The target is a reactive intermediate/imine deaminase from Paenibacillaceae.

Target sequence: MNTNLNYGMDEVPFSPATPTDSLLFVSGQGATDPVTGEVTADDLEGQTLMTIRNISKILAQSGLTLEDVVKVNIYLKNRADYELFNRIYARLFPRPYPARTLVYCDLNFDLLVEIDVVAQLRKSTE

Starting minibinder sequence: MKIKIYKFSDDTFLVYEIEYEEDGEKKFIDIQKGSDGNFTVLTSDGEFYKASKEEVLELVKKYQ

Backbone model:
Amino acid sequence: MNTNLNYGMDEVPFSPATPTDSLLFVSGQGATDPVTGEVTADDLEGQTLMTIRNISKILAQSGLTLEDVVKVNIYLKNRADYELFNRIYARLFPRPYPARTLVYCDLNFDLLVEIDVVAQLRKSTE
Amino acid sequence: MKIKIYKFSDDTFLVYEIEYEEDGEKKFIDIQKGSDGNFTVLTSDGEFYKASKEEVLELVKKYQ
Repeated sequence: MNTNLNYGMDEVPFSPATPTDSLLFVSGQGATDPVTGEVTADDLEGQTLMTIRNISKILAQSGLTLEDVVKVNIYLKNRADYELFNRIYARLFPRPYPARTLVYCDLNFDLLVEIDVVAQLRKSTE
Repeated sequence: MKIKIYKFSDDTFLVYEIEYEEDGEKKFIDIQKGSDGNFTVLTSDGEFYKASKEEVLELVKKYQ
């Protein structure tokens, strides 16, 4: 599954995720279809859901879920979306909530939101 | 109504991906195995929750 944001390239110069001894760093994700690479939703709610789903699938490849996330970085296009974003976000992340940074910036494509995360790797005994 | 169920029986941690269509709207339920024997469920209705193995099997049955 390719959840990397595509810049018109067949291969992008970044990994979906990179591990250290204790942490997994997940590249910025958007609301892209994992098969087609196209943006799949027009509104903030749909885009946030698909972004988090793409993150969840990347985490699953390392045996992790959203519960293992310790830091979230959010890149939000429109200041006016802040309160709606928080309502959507609160439904999708488990308690206790991870540490978070949110900034406003322009985004590639028709993205309204981009998110990256850092997750804690589990012990090798499973 | 279209229903697709993908069961992952190997060592992946995505156990089921249920995709269906309801009233012209595409929906999903993603079920992943946690490290403690519990499962997590992420839905297209924007919900994330934990479930037991029995709850997962009953959930999958609803869509078979």

All structures and binding outcomes here are predictions, with no experimental measurements behind them.

## Candidate 1: Glu17 and Ser35

The binder's Glu17 goes to Met and Ser35 to Asp. Glu17, on strand 2, forms salt bridges with the target's Arg53 and Lys57, while Ser35, in a loop, hydrogen bonds to the target's Arg122.

Computed binding drops sharply, and the binder can no longer be placed reliably. Removing an acid beside a basic patch is a plausible cause, but either mutation could be responsible.

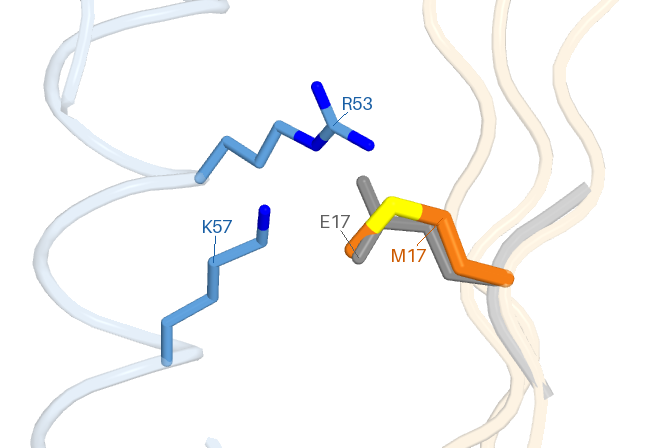
Glu17 to Met overlaid on the earlier pose near Arg53 and Lys57, with the old side chain gray, the new one orange and target residues blue. In every panel, a dashed line is a polar contact in that particular model; the text goes by what most predictions agree on, which may be fewer bonds.

## Candidate 2: Gln32 and Ser35

Gln32 goes to His and Ser35 to Arg. From strand 3, Gln32 hydrogen bonds to the target's Ser56, including its backbone, and Ser35 rests against the target's Arg122.

This candidate outperforms the start in silico and becomes the best design so far. His32 keeps a hydrogen bond to the target's Ser56 and lays its ring against that residue and Ala60. Arg35 reaches the target's Asp68 for a salt bridge, despite sitting near the positive Arg122. Either the added packing or the new charge pair could explain the gain.

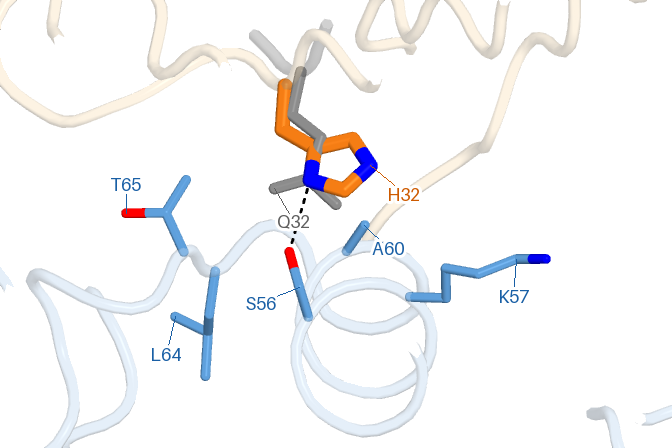
Gln32 to His, with the target's Ser56, Lys57 and Ala60.

## Candidate 3: Glu17, Gly34 and Leu42

Glu17 goes to Asn, Gly34 to Ser and Leu42 to Ala. Glu17 pairs with the target's Lys57, Gly34 grazes its Thr65, Glu67 and Arg122, and Leu42, on strand 4, leans on its Arg53.

The combination is predicted to impair binding severely, leaving no dependable model of the complex. It removes a charge, adds a side chain close to the target and shrinks a hydrophobic contact, and these effects cannot be separated.

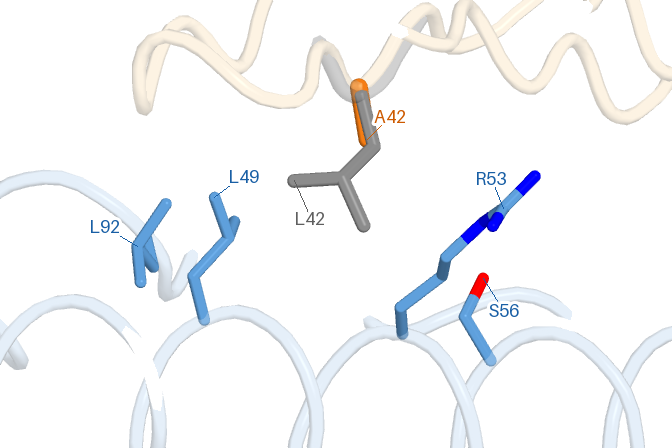
Leu42 to Ala overlaid on the earlier pose, with the target's Leu49, Arg53, Ser56 and Leu92.

## Candidate 4: Gly34

Gly34 goes to Trp. This strand 3 glycine only brushes the target's Thr65, Glu67 and Arg122.

Computed binding goes far down, and the binding mode becomes uncertain. There may be too little room for an indole ring, or the strand may need glycine's backbone freedom.

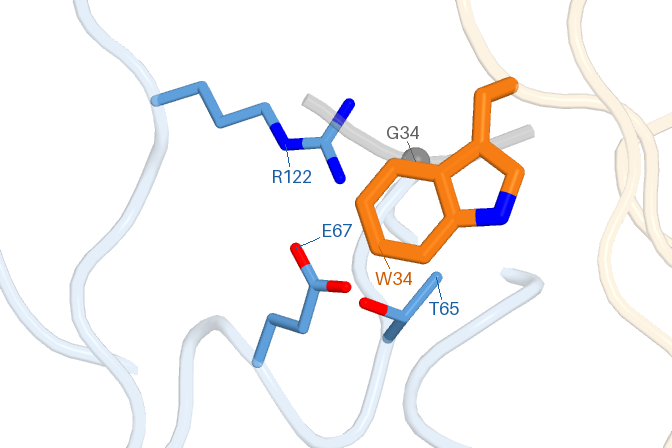
Gly34 to Trp, with the target's Thr65, Glu67 and Arg122.

## Candidate 5: Phe13 and Phe28

Phe13 goes to Tyr and Phe28 to Arg. Phe13, on strand 2, covers the target's Ala60, Gln61 and Gly63. Phe28, on strand 3, lies against its Leu49 and Arg53.

The candidate underperforms badly in silico, with no trustworthy placement. Arg28 would replace a hydrophobic contact with a positive charge beside the target's Arg53, and Tyr13 would need room for a hydroxyl. Either could be costly.

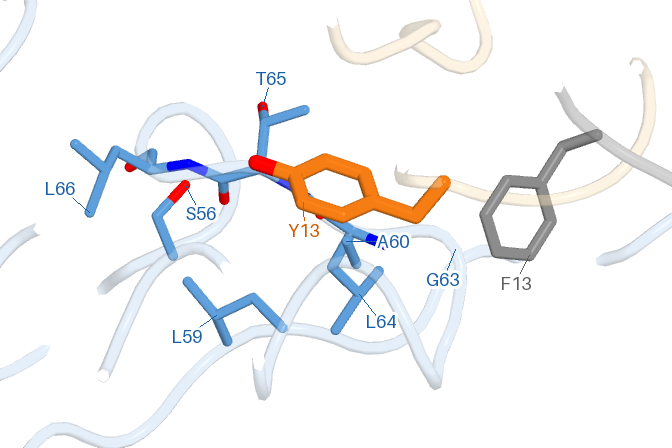
Phe13 to Tyr overlaid on the earlier pose, with target residues including Ala60, Gly63 and Leu64.

## Candidate 6: Phe8

Phe8 goes to Val. This strand 1 residue has no persistent contact with the target in the best design so far.

Computed binding is essentially unchanged, and the mutation is not kept. Val8 touches the target's Ser62, but apparently gains little from it.

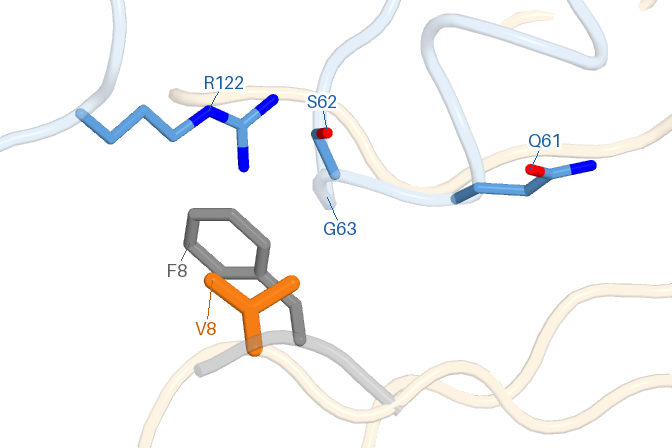
Phe8 to Val, with the target's Gln61, Ser62, Gly63 and Arg122.

## Candidate 7: His32 and Leu42

His32 and Leu42 both go to Tyr. His32 hydrogen bonds to the target's Ser56 and touches its Ala60, while Leu42 contacts its Arg53.

Computed binding goes down. Tyr32 keeps the packing but not the hydrogen bond, and Tyr42 touches the target's Ile52 as well as Arg53. The binder shifts, and its Arg35 loses the salt bridge to the target's Asp68. One or both larger rings probably push it out of register.

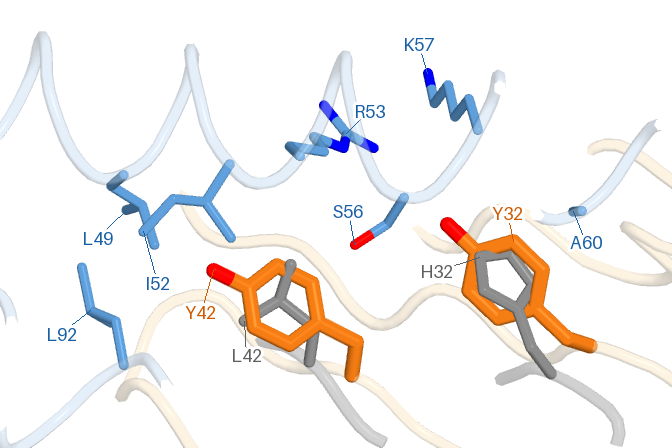
Leu42 to Tyr and His32 to Tyr, with target residues including Ile52, Arg53, Ser56 and Ala60.

## Candidate 8: Leu14, Lys33 and Lys50

Leu14 goes to Glu, Lys33 to Glu and Lys50 to Arg. Leu14 makes no lasting target contact, and Lys33 skims the target's Gly63, Thr65 and Arg122. Lys50, on strand 5, forms a salt bridge with the target's Glu67.

Together they are predicted to improve binding, and all three carry forward. Arg50 keeps the salt bridge and adds a hydrogen bond to the backbone of the target's Arg95. Neither new glutamate makes a firm contact, though Glu33 may ease repulsion from the target's Arg122. The binder's Tyr6 also picks up the target's Ala60 as Phe13 leaves it. No single mutation can be credited.

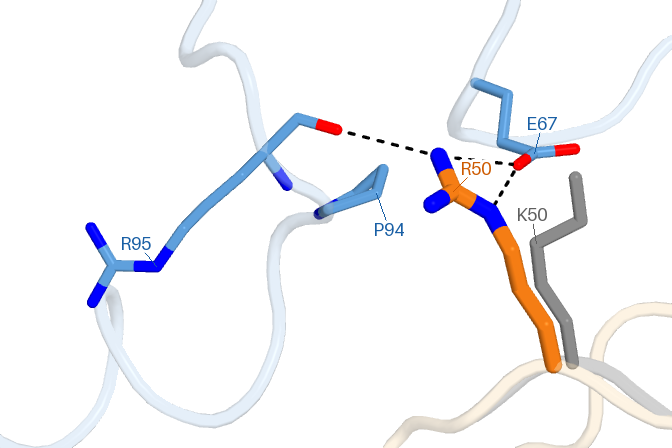
Lys50 to Arg, with the target's Glu67, Pro94 and Arg95.

## Candidate 9: Arg50

Arg50 goes to Trp. The arginine pairs with the target's Glu67 and hydrogen bonds to its Arg95 backbone.

The candidate performs about the same in silico, so Arg50 stays. Trp50 lies against the target's Glu67 without either polar interaction, while the binder's Arg35 gains contacts with that same residue. Those interactions of Arg50 seem replaceable.

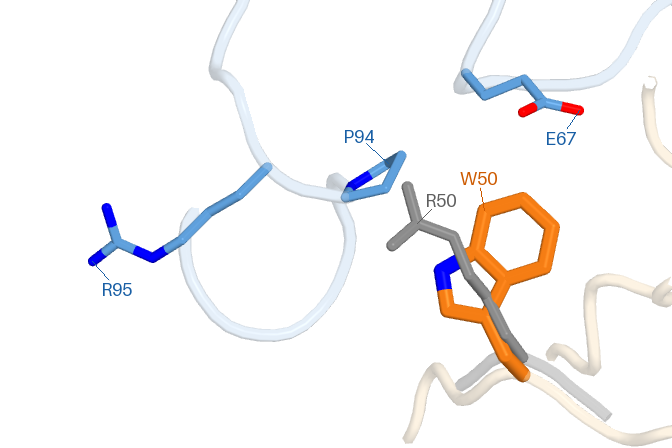
Arg50 to Trp, with the target's Glu67, Pro94 and Arg95.

## Candidate 10: Phe8, Phe28 and Asp30

Phe8 goes to Leu, Phe28 to Ile and Asp30 to Glu. Phe8 now touches the target's Ser62 and Leu121, Phe28 covers its Leu49 and Arg53, and Asp30 forms a salt bridge with that arginine.

Computed binding falls steeply, and no reliable complex emerges. Since position 8 tolerated Val earlier, suspicion falls on the other two mutations. The surroundings of the target's Arg53 may need a flat ring, a short acid or both.

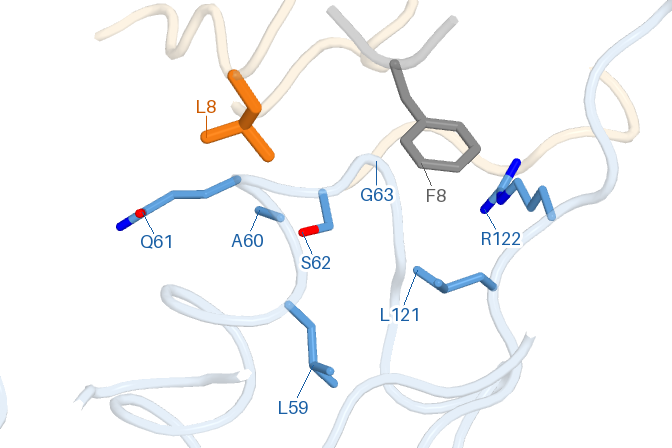
Phe8 to Leu overlaid on the earlier pose, with target residues including Ser62, Gly63 and Leu121.

## Candidate 11: Glu17

Glu17 goes to Arg. In the best design so far, this glutamate makes only glancing contact with the target's Lys57.

This is predicted to impair binding greatly, and the binder has no convincing position. Arg17 would face the target's Arg53 and Lys57, so repulsion is a likely reason. The heavy losses in the candidates carrying Met17 and Asn17 also fit a preference for an acid here.

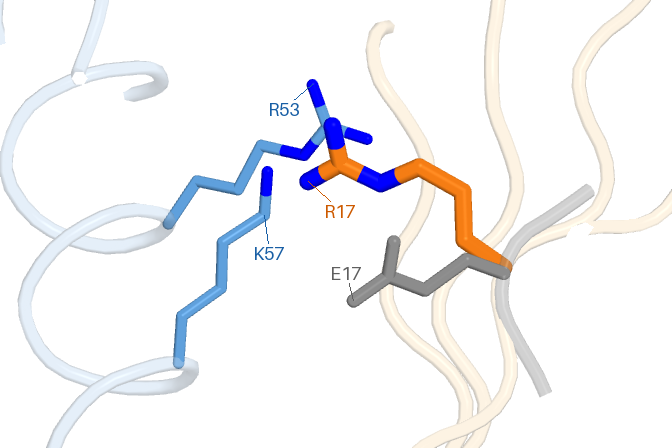
Glu17 to Arg overlaid on the earlier pose, with the target's Arg53 and Lys57.

## Candidate 12: Tyr6

Tyr6 goes to Ala. The ring extends from strand 1 onto the target's Ala60 and Gln61.

Computed binding holds about level, and Tyr6 is retained. Ala6 no longer reaches the target, while the binder's Glu17 regains its salt bridge to the target's Lys57. The ring's contribution appears small or easily offset.

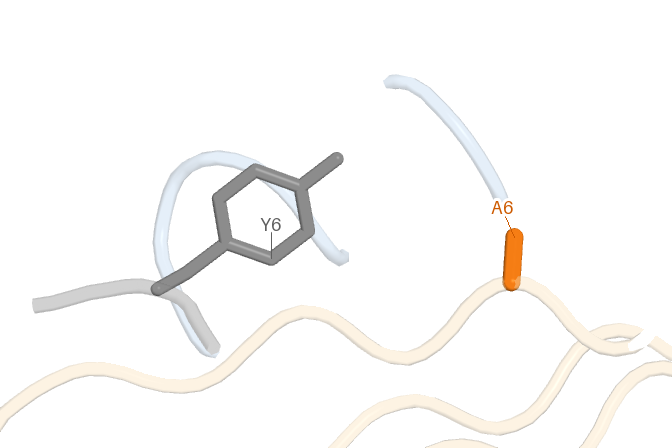
Tyr6 to Ala, with the old binder overlaid on the new pose and no target residue near enough to draw.

## Candidate 13: Phe48

Phe48 goes to Tyr. This strand 5 ring sits against a hydrophobic patch made by the target's Leu66, Leu92 and Pro94.

Computed binding goes up, making this the best design so far. Tyr48 preserves the packing and adds a hydrogen bond to the backbone of the target's Leu66. The likely benefit is that the hydroxyl satisfies a backbone polar group at no cost in hydrophobic contact. Elsewhere, the binder's Arg35 moves from the target's Arg122 to its Leu64, and Arg50 loses its backbone hydrogen bond.

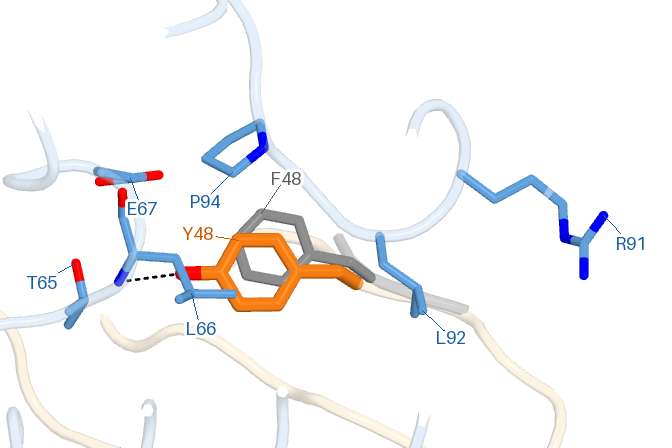
Phe48 to Tyr, with target residues including Leu66, Leu92 and Pro94.

## Candidate 14: Phe13

Phe13 goes to Leu. The ring lies over the target's Gly63.

This candidate underperforms by a wide margin in silico. Leu13 still touches the target's Gly63, but the binder's Arg35 loses the target's Leu64 and Asp68, and Phe8 loses its Leu121. A flat ring may cover the exposed glycine backbone better and so steady the neighboring contacts. The loss in the candidate with Tyr13 cautions against assuming that any aromatic will do.

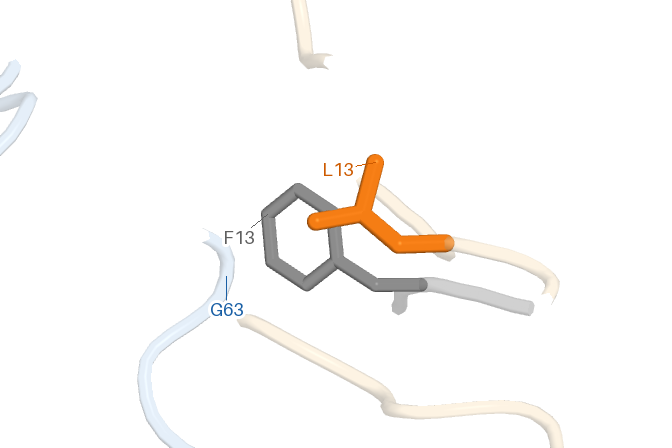
Phe13 to Leu, with the target's Gly63.

## Candidate 15: Tyr6 and Gly34

Tyr6 goes to Phe and Gly34 to Tyr. Tyr6 contacts the target's Ala60 and Gln61, and Gly34 just reaches its Thr65.

The pair is predicted to impair binding. Phe6 keeps the old contacts and Tyr34 settles against the target's Thr65 and Glu67, but the adjacent Arg35 loses its hold on the target's Leu64 and Gln120 backbone. Given the earlier result with Trp34, disturbance from replacing the glycine is the likelier cause.

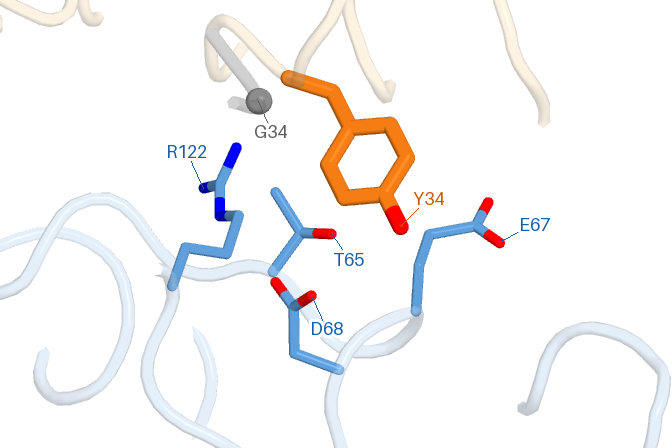
Gly34 to Tyr, with the target's Thr65, Glu67, Asp68 and Arg122.

## Candidate 16: Tyr6

Tyr6 goes to Lys, replacing the ring that rests on the target's Ala60 and Gln61.

Computed binding goes down. Lys6 finds no stable partner, and the binder's Phe8 and Arg35 both lose contacts. Because Ala was tolerated, losing the ring is probably not the whole explanation. A positive charge may be unwelcome near the helix carrying the target's Arg53 and Lys57.

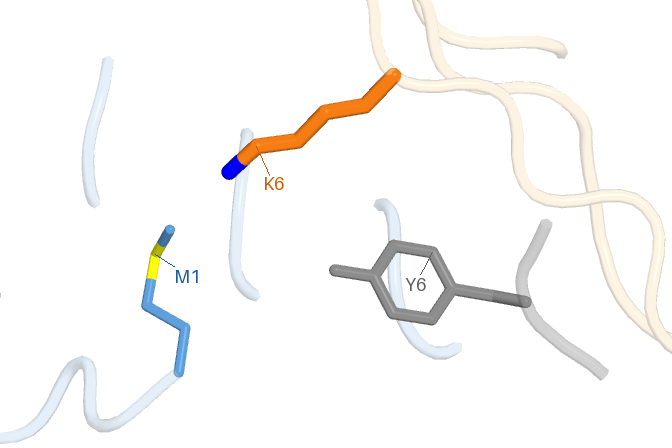
Tyr6 to Lys, with the old binder overlaid on the new pose and the target's Met1 drawn.

## Candidate 17: Ser9, Asp10 and Glu19

Ser9 goes to Thr, Asp10 to His and Glu19 to Asp. The first two are loop residues with no consistent target contact, while Glu19, on strand 2, forms a salt bridge with the target's Arg53.

In silico, the candidate underperforms the best design so far. Asp19 keeps the salt bridge, Thr9 hydrogen bonds to the target's Ser124, and His10 grazes its Thr125. However, the binder's Tyr48 loses its hydrogen bond to the target's Leu66. Engaging the target's tail may tilt the binder, though the contacts do not settle this.

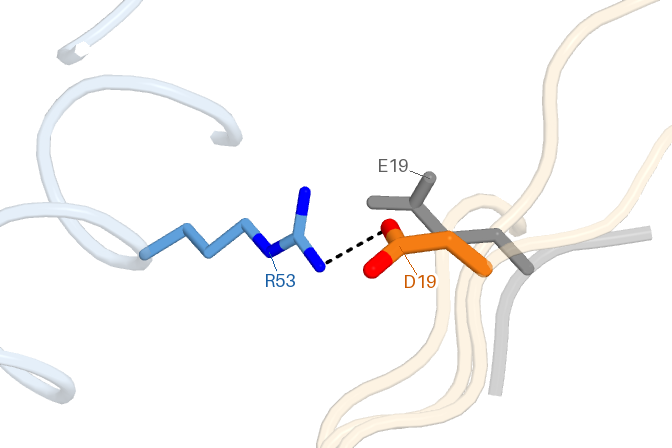
Glu19 to Asp, with the target's Arg53.

## Candidate 18: Glu19

Glu19 goes to Asp on its own, shortening the acid that pairs with the target's Arg53.

Computed binding stays about the same, and Glu19 remains. Asp19 makes the same salt bridge, so charge seems to matter more than length here. This points to the loop mutations as the source of the previous candidate's loss.

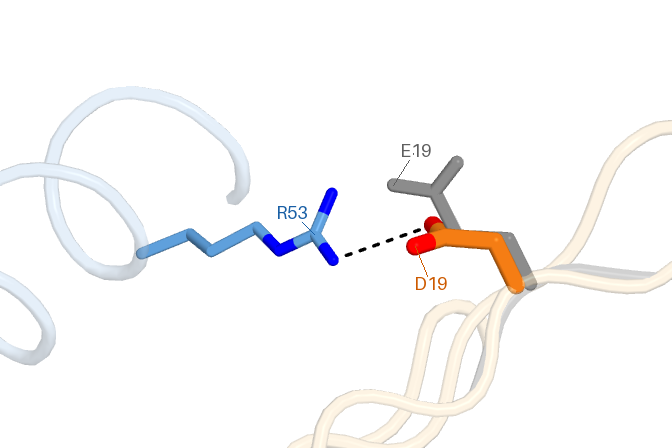
Glu19 to Asp as a single mutation, with the target's Arg53.

## The final design and what the target wants

The best design overall is candidate 13, which carries Leu14 to Glu, Gln32 to His, Lys33 to Glu, Ser35 to Arg, Phe48 to Tyr and Lys50 to Arg. It far outperforms the start in silico, and its interface is modelled with confidence.

Final sequence: MKIKIYKFSDDTFEVYEIEYEEDGEKKFIDIHEGRDGNFTVLTSDGEYYRASKEEVLELVKKYQ

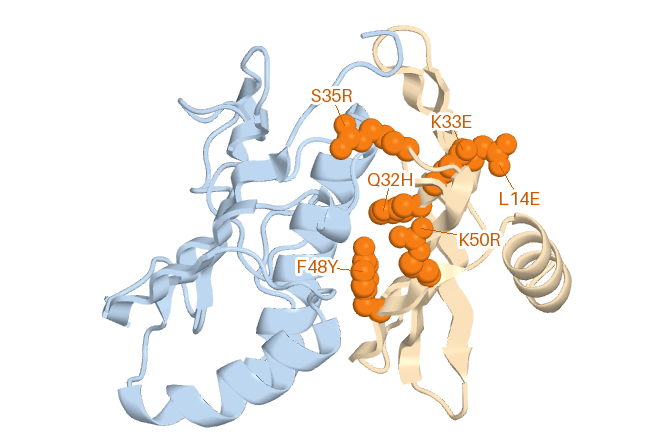
The final complex, with the target pale blue, the binder pale orange and side chains that differ from the start shown as orange spheres.

The predictions favor acids at binder positions 17, 19 and 30, facing the target's Arg53 and Lys57, with either Glu or Asp at 19. Phe28 and Leu42 supply hydrophobic cover for the target's Leu49 and Arg53, although neither was mutated alone.

The clearest preferences are for Phe13 over the target's Gly63, and for Tyr48, which fits the target's Leu66, Leu92 and Pro94 patch while hydrogen bonding to backbone. His32 at the target's Ser56 and Arg35 at its Asp68 are favored as a pair. Binder positions 6, 8 and 50 are more forgiving.

The predictions argue against positive charge at binder positions 6 and 17, bulky replacements for Gly34, and enlarging positions 32 and 42 together. New contacts at the edges tend not to help when established hydrogen bonds and salt bridges are lost along the way.